Tuning an antibody Fv against the Pca operon regulatory protein

The antibody covers a patch of the Burkholderiales Pca operon regulatory protein where helices flank a strand and its adjoining loop. The patch combines hydrophobic side chains, including two phenylalanines and a leucine, with charged lysine, arginine and aspartate residues.

Target sequence: MHEGVRAPLYASSSGKLVLAFLDAKELEEYLARVELRPIARRSVRSVGELHRQVLSVRAEGVAYSQDEFTNGVVGFSAPVFNVHLKMIACLGLAVPTSIFEPKKLALTKLLKATAQAVTGRISSSTRVP

Starting design: VH: QVQLVQSGAEVKKPGSSVKVSCKASGYISDFDVVSWVRQAPGQGLEYLGYINPNFDIINYNEKFKGRVTITADKSTSTAYMELSSLRSEDTAVYYCARHDVLSKDGFSFAVWGQGTMVTVSS VL: DVVMTQSPLSLPVTLGQPASISCRSSQSLVDSDGDTYLNWFQQRPGQSPRRLIYKASNRSSGVPDRFSGSGSGTDFTLKISRVEAEDVGVYYCMQGYGRPYTFGQGTKLEIK

All structures and outcomes here are computed rather than measured, and real binding may differ. Numbering runs sequentially along each chain rather than by an antibody scheme. Antibody residues are marked heavy-chain or light-chain.

At the start, heavy-chain F31, F55 and L102 gather around target F21, while heavy-chain Y50, I57, V101 and F107 meet target L85. Light-chain D31, D33 and D35 form salt bridges with target K86, and CDR-L3 lies against target V83 and H84. Each round modifies the current lead, the best design so far, and is compared with it.

1. Relative to the starting design, light-chain R99S + P100T makes the antibody a poorer predicted binder. In CDR-L3, the arginine rests against target V83 and hydrogen-bonds to target S123, while the proline has no consistent target contact. The variant cannot be placed reliably on the target, so contacts cannot explain the decline, and neither substitution can be singled out. Both are dropped.

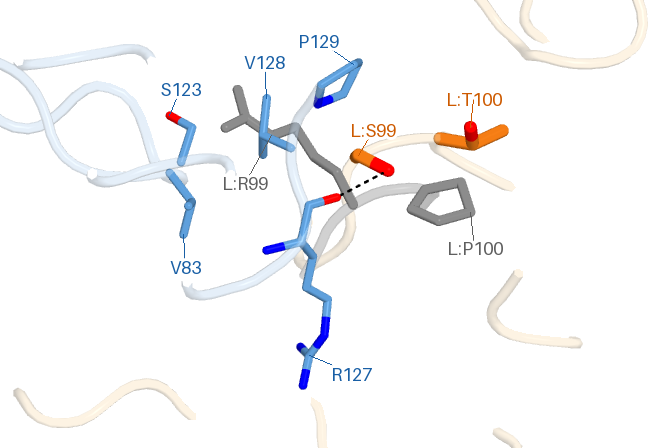
Light-chain R99S + P100T near target V83, S123 and R127, with old side chains in gray, new ones in orange and target residues in blue. Dashes in these pictures mark polar contacts in a single prediction; the discussion ignores those that don't recur across predictions.

2. With heavy-chain N52F, predicted binding improves greatly over the current lead. This CDR-H2 asparagine has no stable contact with the target, whereas phenylalanine reaches target F81 and L85, probably filling out a hydrophobic cluster. Heavy-chain I57 also gains contact with target T119. Light-chain R99 trades its hydrogen bond to target S123 for one to the target V83 backbone, and light-chain Y97 loses its backbone hydrogen bond to target H84. The substitution is carried forward.

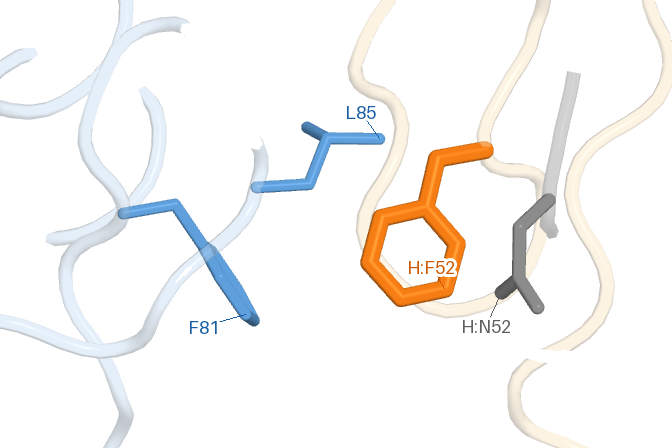
Heavy-chain N52F with target F81 and L85.

3. Should light-chain Y37K be made, recognition of the target is expected to deteriorate. The CDR-L1 tyrosine lies against target H84 and hydrogen-bonds to target K86. Lysine only grazes the histidine, and its positive charge may sit poorly near the target lysine. Light-chain Y97 also loses its packing against target H84, and light-chain R99 its bond to the target V83 backbone. A salt bridge gained between heavy-chain K104 and target D23 does not compensate, so tyrosine stays.

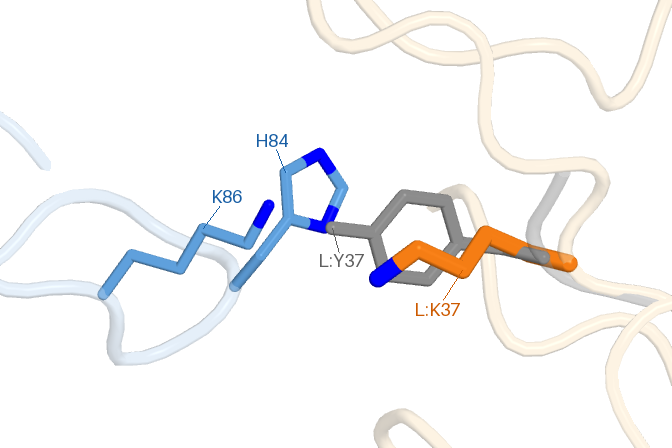
Light-chain Y37K with target H84 and K86.

4. Under light-chain R99F, modelled affinity goes down. Arginine touches target V83 and hydrogen-bonds to its backbone, but the phenyl ring cannot donate that bond and finds no lasting partner. Heavy-chain I57 also slips off target L85. These losses seem to outweigh a salt bridge from heavy-chain K104 to target D23 and a hydrogen bond from light-chain Y101 to the target V83 backbone. The lead is unchanged.

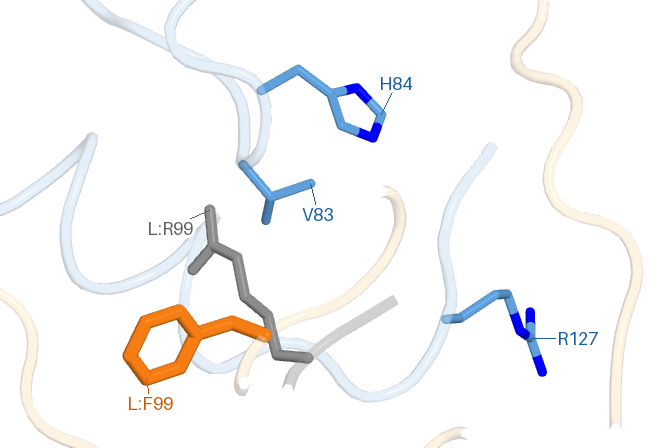
Light-chain R99F with target V83, H84 and R127.

5. Prediction places light-chain D31Y below the current lead. The CDR-L1 aspartate pairs with target K86, whereas tyrosine settles against target V83 and H84. Light-chain D33 and D35 lose their salt bridges to the same lysine, and light-chain Y97 loses its packing against target H84. The new packing, even with a backbone hydrogen bond from heavy-chain V101 to target K86, apparently cannot replace the acidic cluster. Aspartate is retained.

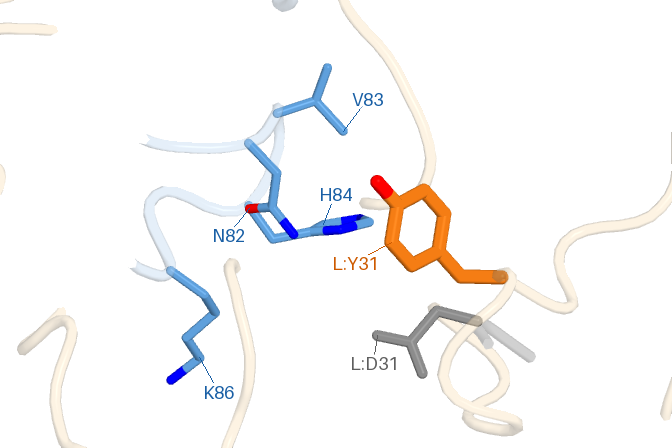
Light-chain D31Y with target N82, V83, H84 and K86.

6. Relative to the current lead, heavy-chain I57D makes the antibody a far poorer predicted binder. The CDR-H2 isoleucine nestles against target F81, L85 and T119, while aspartate only skims them and target Q116. A charge is probably costly to bury on this largely nonpolar surface. The antibody shifts, bringing heavy-chain N54 to target A59 and G61 and pairing heavy-chain D56 with target K112, without making up the loss. The substitution is discarded.

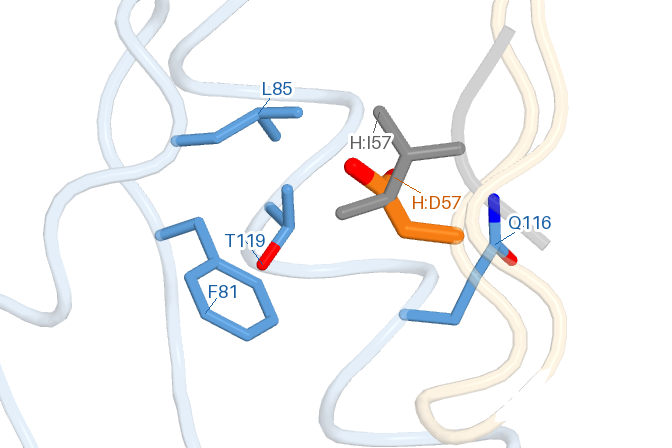
Heavy-chain I57D with target F81, L85, Q116 and T119.

7. With heavy-chain F55L, computed binding deteriorates sharply versus the current lead. The CDR-H2 phenylalanine spans target F21, G61, P79 and F81, of which leucine keeps only F81. The antibody moves on the target, and heavy-chain I57 loses target L85. Hydrophobicity alone seems insufficient here, as the site appears to need the reach of a broad, flat ring. Phenylalanine stays.

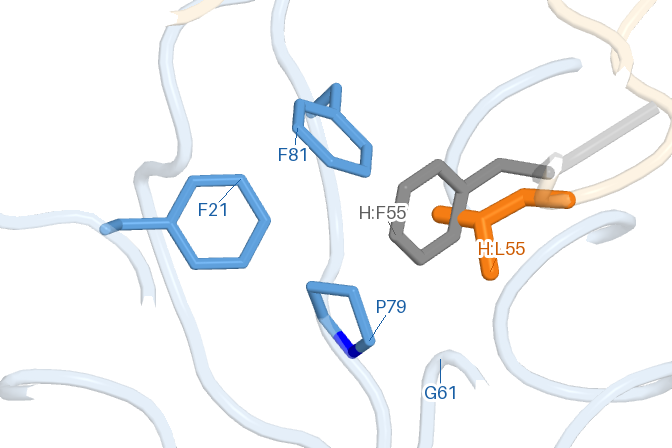
Heavy-chain F55L with target F21, G61, P79 and F81.

8. Should heavy-chain D56S be made, recognition is predicted to continue essentially unaltered. This CDR-H2 residue hydrogen-bonds to target Q116 through its own backbone, and serine does the same, suggesting that the acidic side chain adds little. The lead keeps its aspartate.

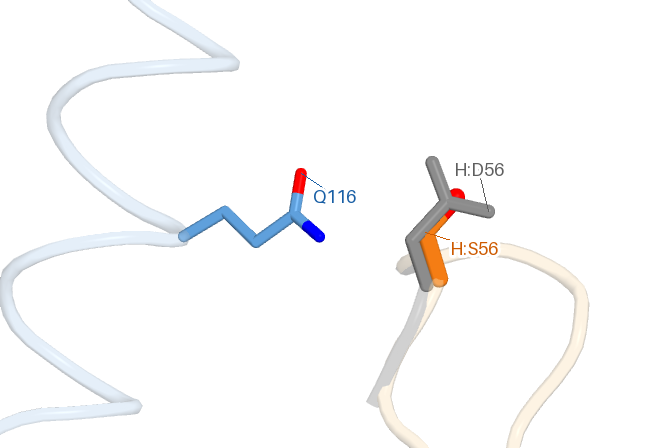
Heavy-chain D56S with target Q116.

9. Under heavy-chain D56N, predicted affinity holds about steady. The backbone hydrogen bond to target Q116 gives way to a faint contact, while heavy-chain K104 gains a salt bridge to target E26. These changes may offset each other, or both may matter little. As with serine, removing the charge is tolerated, but the substitution is not adopted.

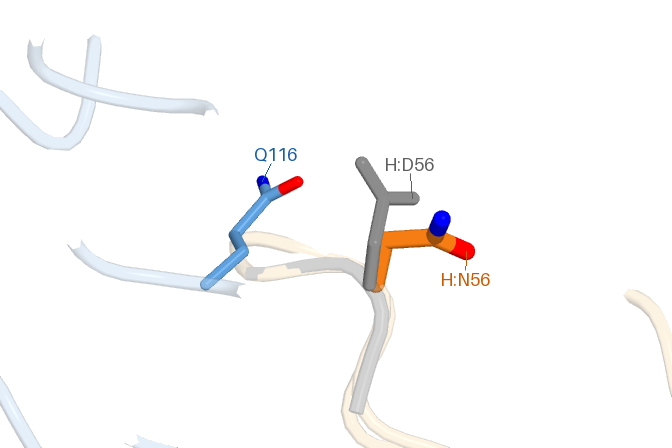
Heavy-chain D56N with target Q116.

10. The calculation places heavy-chain L102R below the current lead. In CDR-H3, leucine sits against target F21. Arginine instead hydrogen-bonds to the backbone of target L22 and brings its positive charge close to target R58. Lost hydrophobic packing and charge repulsion probably cost more than the new bond returns, and leucine remains.

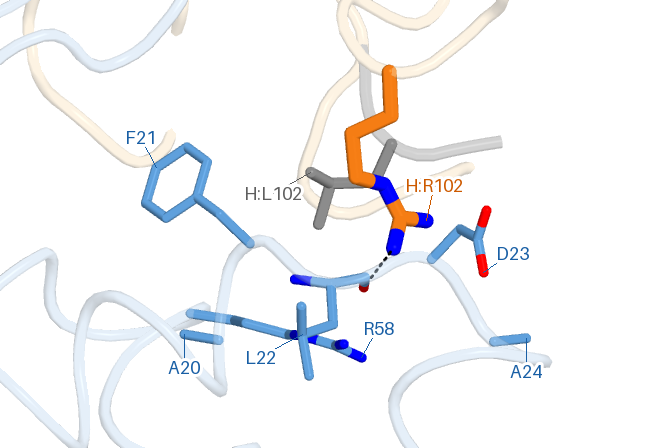
Heavy-chain L102R with target F21, L22, D23 and R58.

11. Relative to the current lead, heavy-chain D30N + light-chain R99L gives a roughly equivalent predicted binder. In CDR-H1, asparagine lies against target R58 and A59 just as aspartate does. The leucine gives up the arginine's contacts with target V83 and merely brushes target R127. Light-chain Y97 regains its backbone hydrogen bond to target H84, while heavy-chain I57 loses target L85. The arginine is thus replaceable in this combination, although the separate effects are unknown. Neither substitution is kept.

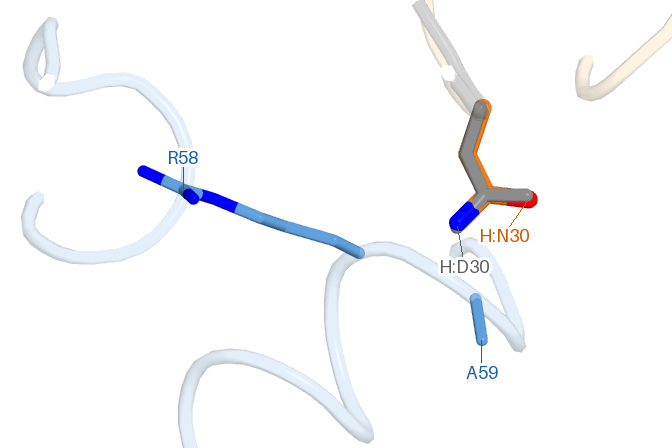
Heavy-chain D30N with target R58 and A59.

12. With heavy-chain N54A + light-chain G96N, modelled binding improves over the current lead. In CDR-H2, alanine gives up a hydrogen bond to the target R58 backbone and makes no persistent contact. In CDR-L3, asparagine only grazes target H84, as glycine does. The gains appear elsewhere: heavy-chain L102 meets target R58, heavy-chain K104 pairs with target D23, and the light-chain Y97 backbone hydrogen-bonds to target H84. The loops may settle more favorably, but neither substitution can be credited alone. Both are carried forward.

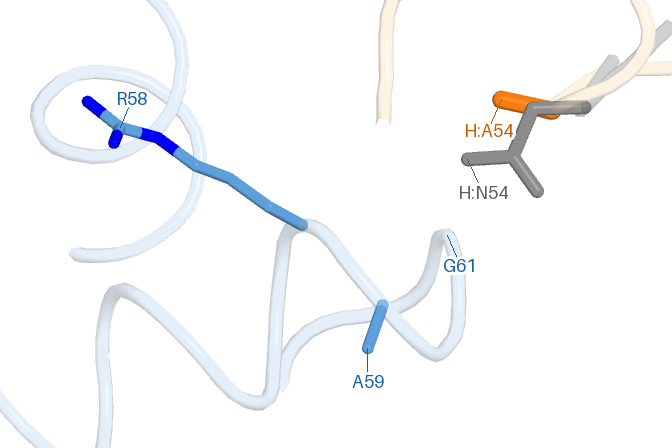
Heavy-chain N54A with target R58, A59 and G61.

13. Should light-chain Y37T be made, recognition is expected to deteriorate severely. Threonine keeps neither the tyrosine's packing against target H84 nor its hydrogen bond to target K86. Light-chain D31 also loses its salt bridge to that lysine, and heavy-chain D30 and L102 lose target A59 and R58, respectively. Together with round 3, this suggests that the position needs tyrosine's combination of ring, reach and hydroxyl. The lead stands.

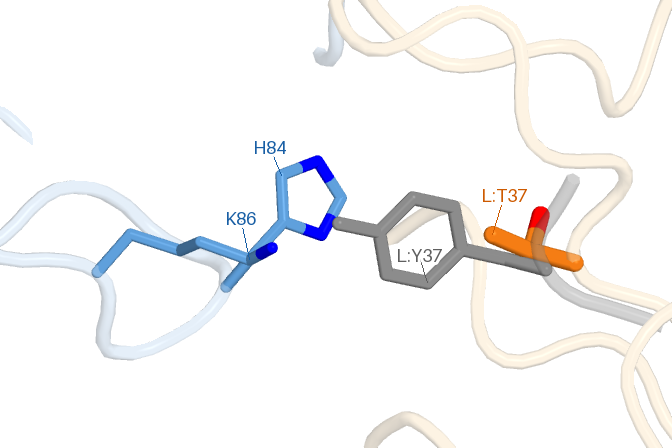
Light-chain Y37T with target H84 and K86.

14. Under heavy-chain I57Y, computed affinity goes down. Tyrosine preserves contact with target L85 and T119 but loses target F81. It adds a hydrogen bond to target S123, and the heavy-chain F55 backbone gains one to target Q116. As with aspartate in round 6, new polar contacts seem unable to replace isoleucine's compact fit against target F81. The substitution is dropped.

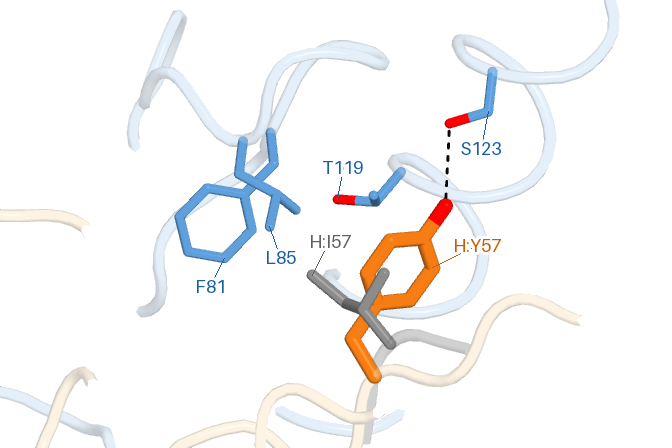
Heavy-chain I57Y with target F81, L85, T119 and S123.

The best design overall carries heavy-chain N52F + N54A and light-chain G96N. It is predicted to bind far better than the starting design, and its interface is modelled with confidence.

Final design: VH: QVQLVQSGAEVKKPGSSVKVSCKASGYISDFDVVSWVRQAPGQGLEYLGYIFPAFDIINYNEKFKGRVTITADKSTSTAYMELSSLRSEDTAVYYCARHDVLSKDGFSFAVWGQGTMVTVSS VL: DVVMTQSPLSLPVTLGQPASISCRSSQSLVDSDGDTYLNWFQQRPGQSPRRLIYKASNRSSGVPDRFSGSGSGTDFTLKISRVEAEDVGVYYCMQNYGRPYTFGQGTKLEIK

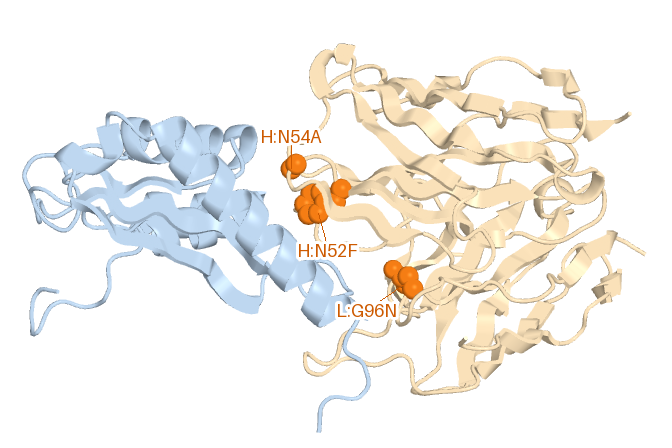
The whole final complex, with the target in pale blue, the antibody in pale orange and side chains that differ from the start as orange spheres.

Against this target, the predictions favor well-fitted hydrophobic coverage of target F21, F81 and L85. That means phenylalanines at heavy-chain 52 and 55, isoleucine at heavy-chain 57 and leucine at heavy-chain 102. Around target H84 and K86, they favor light-chain Y37 and the acidic cluster of light-chain D31, D33 and D35. Heavy-chain A54 and light-chain N96 are favored as a pair. Heavy-chain 56 tolerates small neutral polar residues, and arginine is a reasonable default at light-chain 99, though not indispensable. The predictions discourage putting charge on the hydrophobic patch, removing the key aromatic rings, and trading established packing or clustered salt bridges for a few scattered new contacts.